# Fitting a helical minibinder to a DUF3850 domain

The target is a DUF3850 domain-containing protein from Bacillota, and the chain used here may be a single domain of it.

Target sequence: MISVKGDDFKMAEHTRHKLKIKEDFANAIITGDKNFEIRKNDRGFQRGDLIEFVVVDDKGVAHHHEIDEYIYKINYVMNGYGLKNGYVVFGIEDVFK

The binder is a helical miniprotein of 84 residues.

Starting sequence: QAEYNRLLREAVRGTLREFGEQVMRENPTPVARVVKFGKLVSLLVFQLFEALDLTEEQKEQVRAVGREEKARFRAAVAEAAANQ

Backbone model:
């Protein structure tokens, strides 16, 4: 039976999501004013999953942004409380900070 | 415990320096280099924290090494750009 816990399989079960975001929201994440996302849960967002952001303009065209240097981890996921069915709020933290 | 923490920091630093040299070779622009290295630091730190049962103090020591190596790498990128 396995004697070491927590080290082996948790890493294999986490997903890395690449999400589009508008520049104003990315700026707020960089400053620390914003530490969450509200999204349709079409990808099965789970605590421990990784998030990478791509900043896009109003036409959906990707642009370089400081947030490109960072990866975030989902630390909290909730639904209900007036959210539309199929939507979640998830909290994020900089895996580095 | 102090010996383990020192070895952990040295291993992280060495690994990130190898990543930095590879990033410099494989990515042609300063922006691509900074972005790629930043993501590699985050991934290494994430993987270490998932694989090892580190105390919060040990985690902060790893983060400090990561910050130091990111700053060092950004300086190396800037120096290379100024020479070319």
């Amino acid at each position: 039976m396995i004697s070491v816990k927590g080290d082996d399989f948790k890493m294999a079960e986490h997903t890395r999501h690449k999400l589009k975001i508008k520049e104003d929201f990315a700026n707020a994440i960089i400053t620390g004013d914003k530490n969450f996302e509200i999204r349709k849960n079409d990808r099965g967002f789970q605590r421990g999953d990784l998030i990478e952001f791509v900043v896009v303009d109003d036409k959906g065209v990707a642009h370089h942004h400081e947030i490109d240097e960072y990866i975030y981890k989902i630390n909290y996921v909730m639904n209900g409380y007036g959210l539309k069915n199929g939507y979640v709020v998830f909290g994020i933290e900089d895996v580095f900070k | 415990q102090a010996e383990y923490n020192r070895l952990l920091r040295e291993a992280v630093r060495g690994t990130l320096r190898e990543f930095g040299e590879q990033v410099m070779r494989e990515n042609p622009t300063p922006v691509a280099r900074v972005v790629k290295f930043g993501k590699l630091v985050s991934l290494l730190v994430f993987q270490l924290f998932e694989a090892l049962d580190l105390t919060e103090e040990q985690k902060e020591q790893v983060r400090a090494v990561g910050r130091e190596e990111k700053a060092r790498f950004r300086a190396a990128v800037a120096e290379a750009a100024a020479n070319q």

The site has a nonpolar center made of target Leu50, Ile71, Val95 and Phe96. Around it lie the target's Met11, its basic Arg16 and Lys73, and an acidic edge of Glu52, Asp68 and Glu69. The starting binder lays helix 2 across this surface, while helix 3 reaches target Phe96 and Glu69.

Each candidate is made from the working design, the best one so far, and compared with it. Every gain, loss and tie is a computational estimate rather than a measurement, and so is every structure.

## Helix 2 across the center and the acidic edge

The first candidate, F46A, removes a binder ring that rests against target Leu50, Lys73 and Val95. With this edit, predicted affinity falls steeply, and the binder can no longer be placed reliably on the target. A methyl group probably leaves too much of the nonpolar patch uncovered.

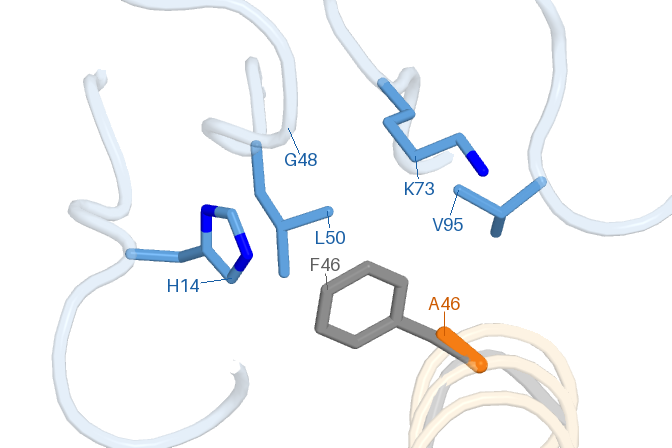
F46A overlaid on the earlier pose, with the old side chain in gray, the new one in orange, and target residues including Leu50, Lys73 and Val95 in blue. The close-ups each come from a single predicted structure, whose polar contacts are dashed; the text goes by what most predictions agree on, which may be fewer bonds.

Next come V35L, K39Y, V45I and R63Y together. Binder Val35 touches target Asp68, and binder Lys39 pairs with target Glu52 while lying against Ile71. Binder Val45 grazes target Val95 and Phe96, and binder Arg63 meets target Phe96 and Lys97. The mutant is expected to bind far less avidly than the working design, and its pose is uncertain. Losing the salt bridge is a plausible cost, but the four edits cannot be separated.

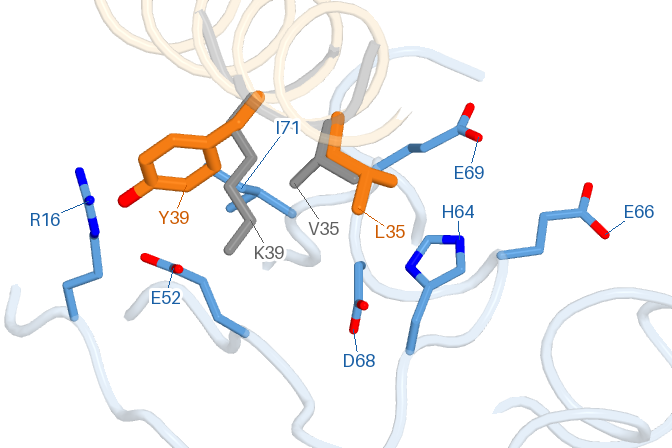
K39Y and V35L overlaid on the earlier pose, near target Glu52, Asp68 and Ile71.

Another candidate combines R17A, V31D, V35E and S42D. Binder Arg17, in helix 1, has no lasting contact, while binder Val31, Val35 and Ser42 touch target His64, Asp68 and Ile71, respectively. The variant is modelled as a compromised binder, with no dependable placement. Three new carboxylates may be repelled by the acidic edge or be costly to bury, though no single edit can be blamed.

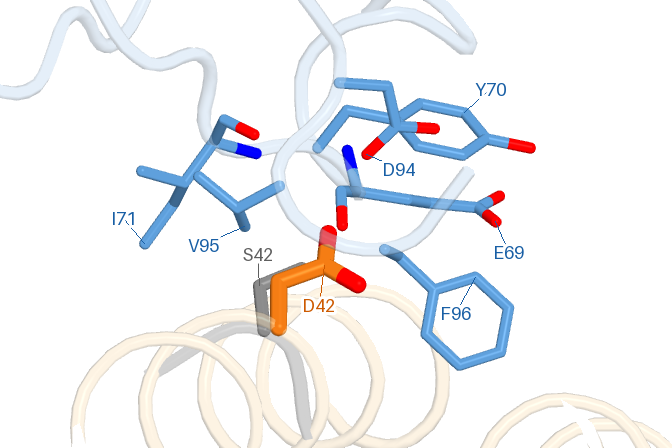
S42D overlaid on the earlier pose, near target Glu69, Ile71, Asp94 and Phe96.

G38N adds a side chain where binder Gly38, in helix 2, only brushes target Glu69. The edit leaves predicted affinity about the same and is not kept. The new amide hydrogen-bonds to that glutamate, and the pose shifts. Binder Lys39, Val45 and Gln47 gain contacts with the target's Asp68 backbone, Phe96 and Phe9, while binder Ser42, Phe46 and Arg63 lose theirs with target Ile71, Lys73 and Phe96. The gains and losses may simply cancel.

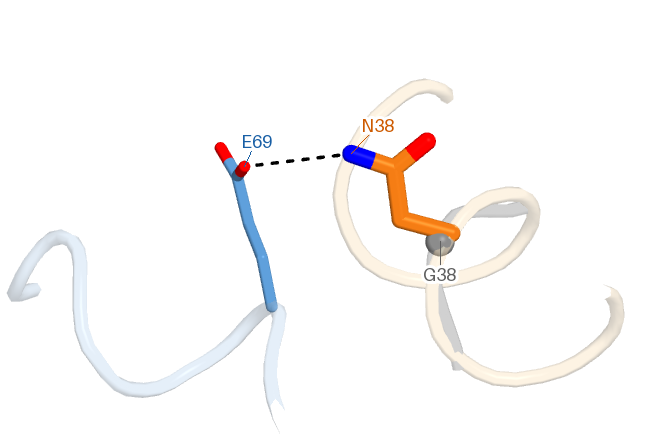
G38N beside target Glu69, with the old binder overlaid on the new pose.

L43I changes the branching of a binder side chain that lies against target Arg16 and Ile71. Through this edit the computed affinity falls, and no trustworthy pose emerges. The two residues are equal in size and similarly nonpolar, so shape is the likely issue: leucine branches farther from the backbone and may reach this surface better.

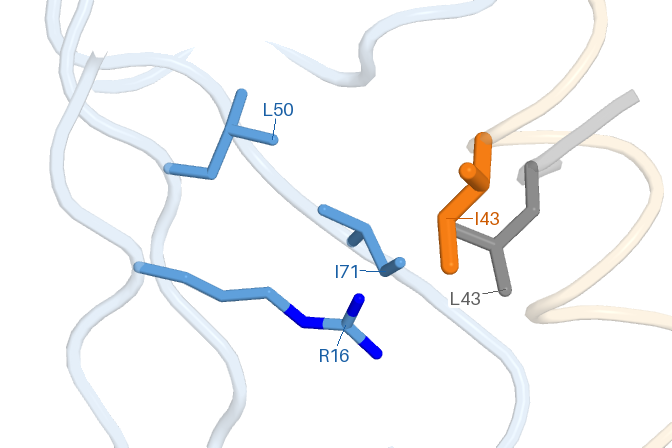
L43I with target Arg16, Leu50 and Ile71.

F46I puts a branched aliphatic group in place of the binder ring on target Leu50, Lys73 and Val95. This mutant is predicted to bind more avidly, and it becomes the working design. Binder Ile46 keeps target Leu50 and Val95 but lets go of Lys73, and binder Leu43 loses target Arg16. Isoleucine seems large enough to cover the patch, as alanine is not, and easier to accommodate than a ring.

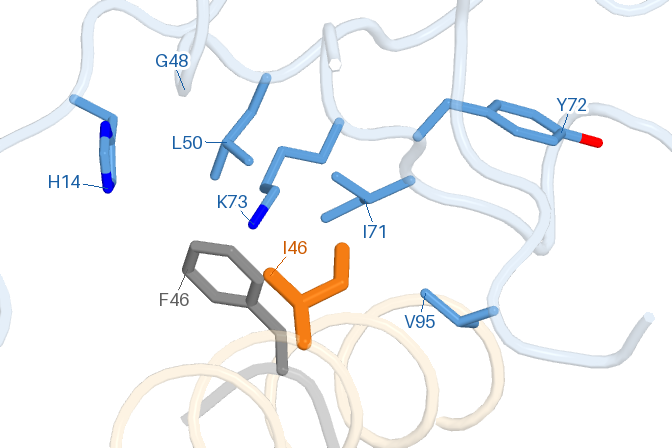
F46I among target Leu50, Ile71, Lys73 and Val95.

L7E, T15Q, K39R and I46A arrive together. Binder Leu7 and Thr15, in helix 1, make no persistent contact. Binder Lys39 pairs with target Glu52, touches Ile71 and now shares a backbone hydrogen bond with Glu69, while binder Ile46 covers target Leu50 and Val95. The variant is predicted to be a badly compromised binder, and its placement is unresolved. Alanine at binder position 46 is the natural suspect, given F46A, but the other edits may contribute.

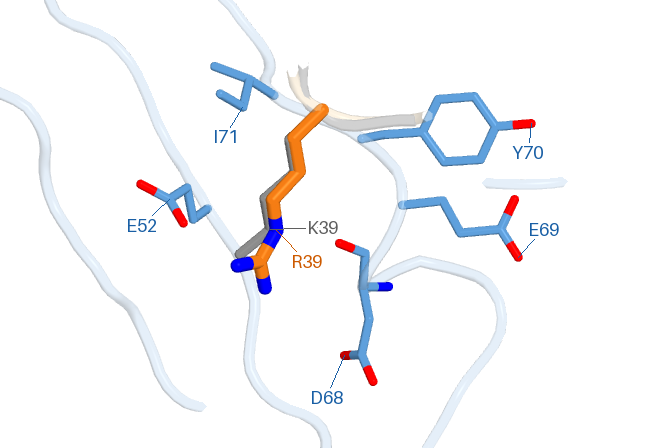
K39R overlaid on the earlier pose, near target Glu52, Glu69 and Ile71.

L43A shortens the binder leucine resting on target Ile71. The edit severely compromises predicted affinity. The alanine only skims target Val4 and Ile71. Taken with L43I, this suggests that the position needs both the bulk of leucine and its particular shape.

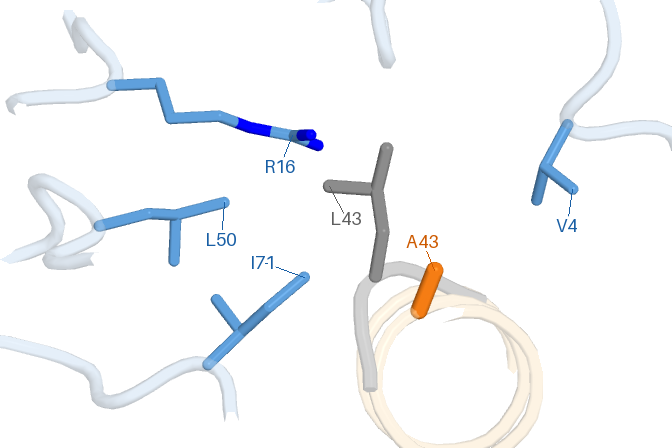
L43A with target Val4, Arg16, Leu50 and Ile71.

## Helix 1 and the margins of the interface

F19N replaces a ring in binder helix 1 that lightly touches target Met1. With this change, modelled affinity drops. The asparagine makes only glancing contact with target Val4 and Lys5. Such faint contacts explain little, though the ring may provide useful nonpolar surface near the target's N-terminus or support the binder's own fold.

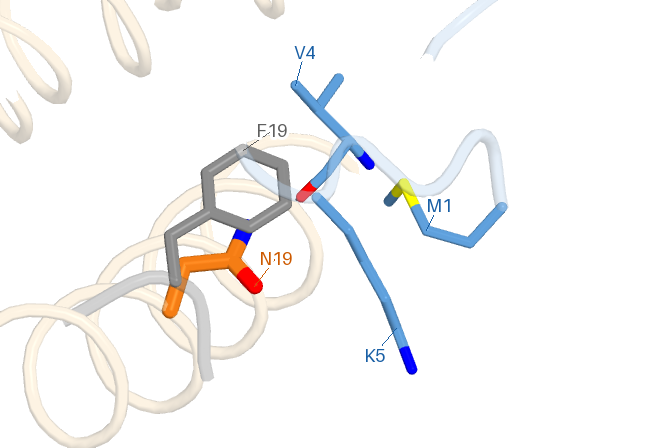
F19N near target Met1, Val4 and Lys5.

F19H swaps the same binder phenylalanine, beside target Met1, for a smaller and more polar ring. The mutant is expected to bind less avidly than the working design. Histidine finds no lasting partner on the target. Both replacements are more polar than phenylalanine, so nonpolar character may matter more here than merely having a ring.

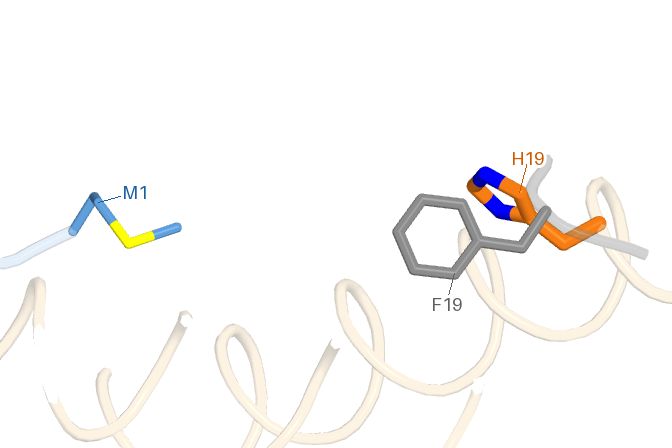
F19H near target Met1.

The next candidate carries N27V in a binder loop and R33K, G38N and A51G in helix 2. Of the old residues, only Gly38 reaches the target with any regularity, brushing its Glu69. The variant is modelled as an improved binder, and all four edits enter the working design.

Binder Asn38 now lies against target Glu69 and hydrogen-bonds to it, an amide donor suiting a carboxylate. Binder Val23, Glu26 and Lys39 gain packing against target Val4, Lys5 and Glu52, respectively. Meanwhile binder Lys39 loses its backbone bond to target Glu69, and binder Glu50 loses its hydrogen bond to target His14 and salt bridge to Lys73. G38N alone was neutral in an earlier background, so the credit stays with the set.

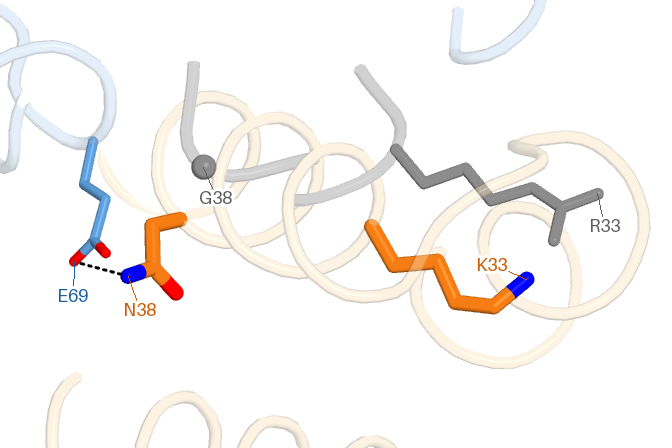
G38N and R33K, shown with target Glu69.

R67S trims an arginine in binder helix 3 that lies against target Phe96. The edit compromises computed affinity. Serine scarcely reaches the ring, which suggests that the long arginine side chain is useful as a cover for this aromatic surface.

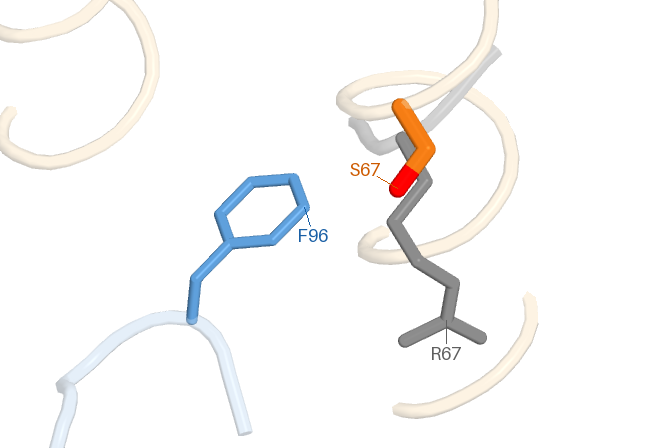
R67S beside target Phe96.

E50N shortens and neutralizes binder Glu50, which at this stage only grazes target Ala12 and His14 from helix 2. With this edit, predicted affinity falls. The asparagine brushes target Met11, binder Leu43 regains target Arg16, and binder Glu26 loses target Lys5. The negative charge may be useful near target Lys73 even without a steady salt bridge, although the contacts do not establish that.

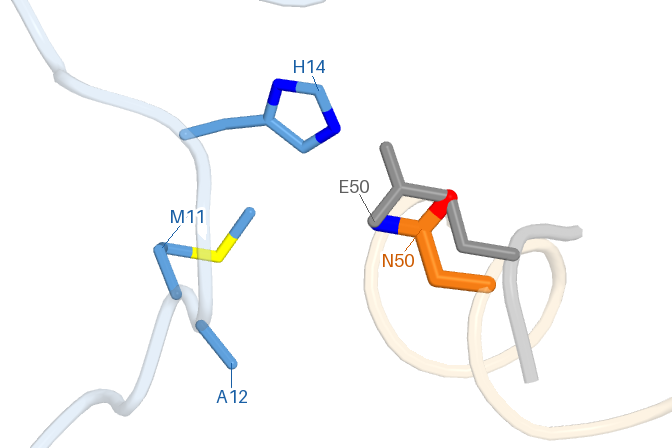
E50N with target Met11, Ala12 and His14.

## Helix 2 around the Val95 patch

L44I alters a binder leucine that only just reaches target Ile2. The mutant is predicted to bind more avidly and becomes the working design. Binder Ile44 itself has no regular target contact. Elsewhere, binder Phe49 settles on target Val95 and binder Glu50 recovers its salt bridge with target Lys73, while binder Ile46 and Arg67 lose packing against target Leu50 and Phe96, respectively. The benefit looks indirect, perhaps a small adjustment in how helix 2 sits.

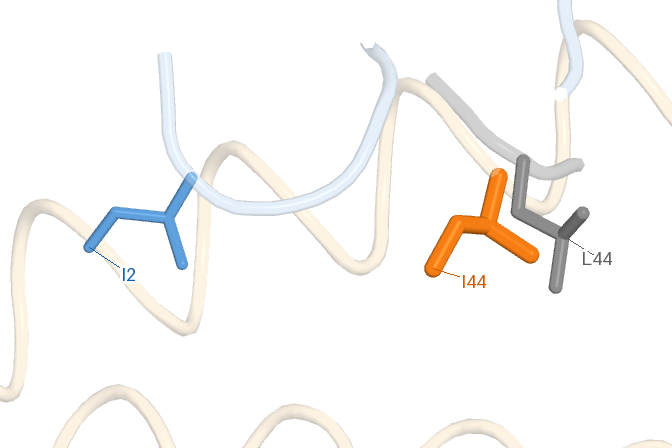
L44I near target Ile2.

I46Y introduces a phenol where binder Ile46 now touches target Met11 and Val95. The variant is modelled as a much poorer binder. Tyrosine meets target Lys73 and Val95, but binder Val34, Val41 and Val45 lose their contacts with target Glu69, Phe96 and Val95, respectively. Losses spread over several turns suggest that the ring disturbs the seating of the whole helix.

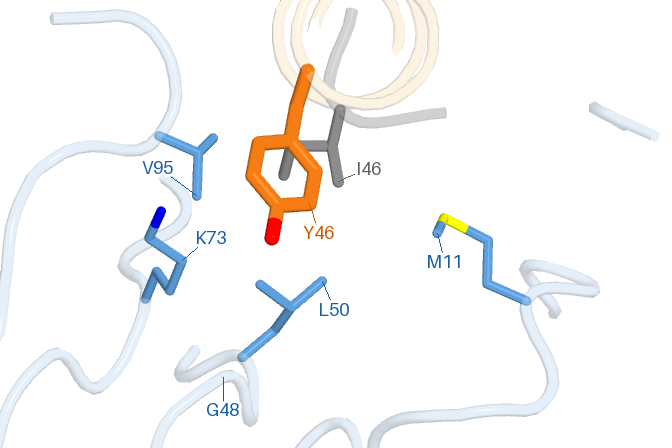
I46Y among target Met11, Leu50, Lys73 and Val95.

F49L reduces the binder ring resting on target Val95 to a leucine. The edit leaves predicted affinity about where it was, and the working design keeps phenylalanine. The leucine makes no sustained contact, and binder Val45 also loses target Val95. However, binder Ser42, Ile46 and Arg67 pick up target Ile71, Leu50 and Phe96, respectively, which may compensate.

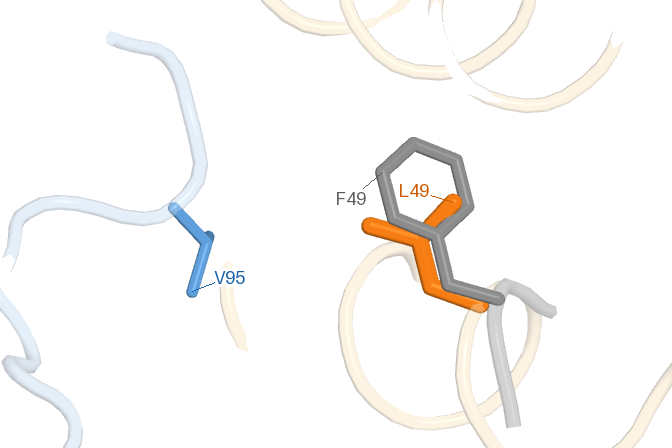
F49L beside target Val95.

I46F restores the starting residue in place of the binder isoleucine on target Met11 and Val95. Through this reversal, computed affinity falls sharply. The ring touches target Met11, His14, Leu50, Lys73 and Val95, and binder Arg63 and Arg67 gain contacts with target Phe96. Yet binder Val34 and Asn38 lose packing against target Glu69, and binder Val45 loses target Val95. Broad local contact apparently comes at the expense of fit along the helix.

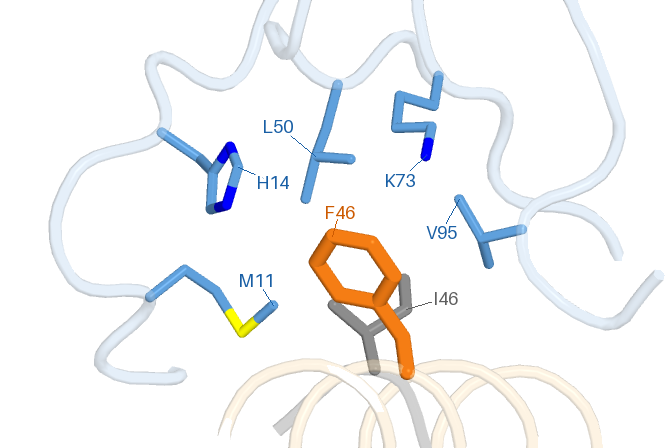
I46F among target Met11, His14, Leu50, Lys73 and Val95.

I46W puts an indole at the same binder position, where isoleucine meets target Met11 and Val95. The mutant is expected to bind far less avidly than the working design. Tryptophan lies against target Met11 and Leu50, and binder Arg67 regains packing on target Phe96, but binder Val34, Asn38 and Val45 suffer the same losses as with phenylalanine. All three aromatic residues seem too bulky to let the helix lie close.

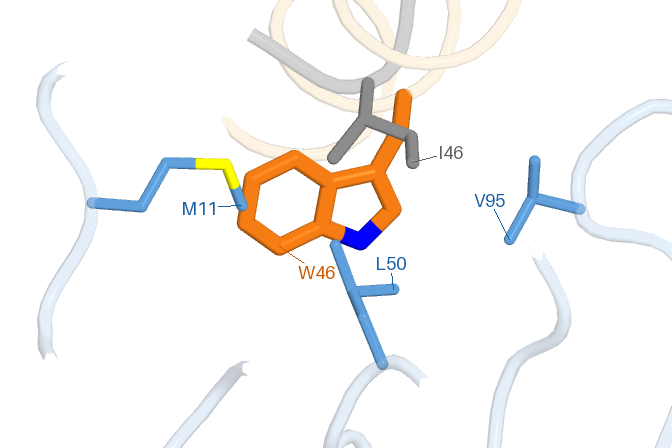
I46W with target Met11, Leu50 and Val95.

## The interface as a whole

The best design is the one produced by L44I, which also carries N27V, R33K, G38N, F46I and A51G. It is predicted to bind far better than the starting design, and its interface is modelled with confidence.

Final sequence: QAEYNRLLREAVRGTLREFGEQVMREVPTPVAKVVKFNKLVSLIVIQLFEGLDLTEEQKEQVRAVGREEKARFRAAVAEAAANQ

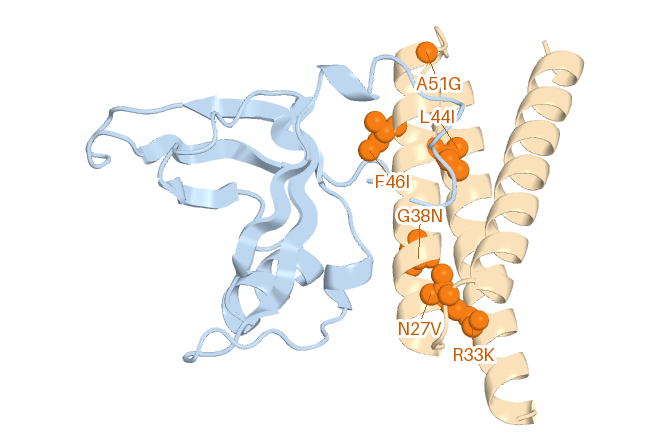
The final complex, with the target in pale blue, the binder in pale orange, and side chains that differ from the start as orange spheres.

The predictions favor a helix that sits evenly across the target's nonpolar center. The clearest preferences are isoleucine at binder position 46, against target Met11 and Val95, and leucine at binder position 43, against target Arg16 and Ile71. Binder Val41 and Val45 add compact nonpolar contacts with target Phe96. From helix 3, the long side chains of binder Arg63, Arg67 and Lys70 meet that residue's ring or backbone, though only Arg67 is tested alone.

At the margins, the favored designs complement the target's charges: binder Lys39 pairs with target Glu52, binder Arg74 with target Glu69, and binder Glu50 with target Lys73. Binder Asn38 adds a hydrogen bond to target Glu69, with no demonstrated benefit by itself. The predictions also prefer phenylalanine at binder position 19 and isoleucine at 44, while 49 accepts leucine as readily as phenylalanine.

They disfavor alanine or an aromatic ring at binder position 46, alanine or isoleucine at 43, polar replacements at 19, asparagine at 50 and serine at 67. On the weaker evidence of combined edits, they also argue for keeping binder Lys39 and against adding carboxylates opposite the target's acidic edge.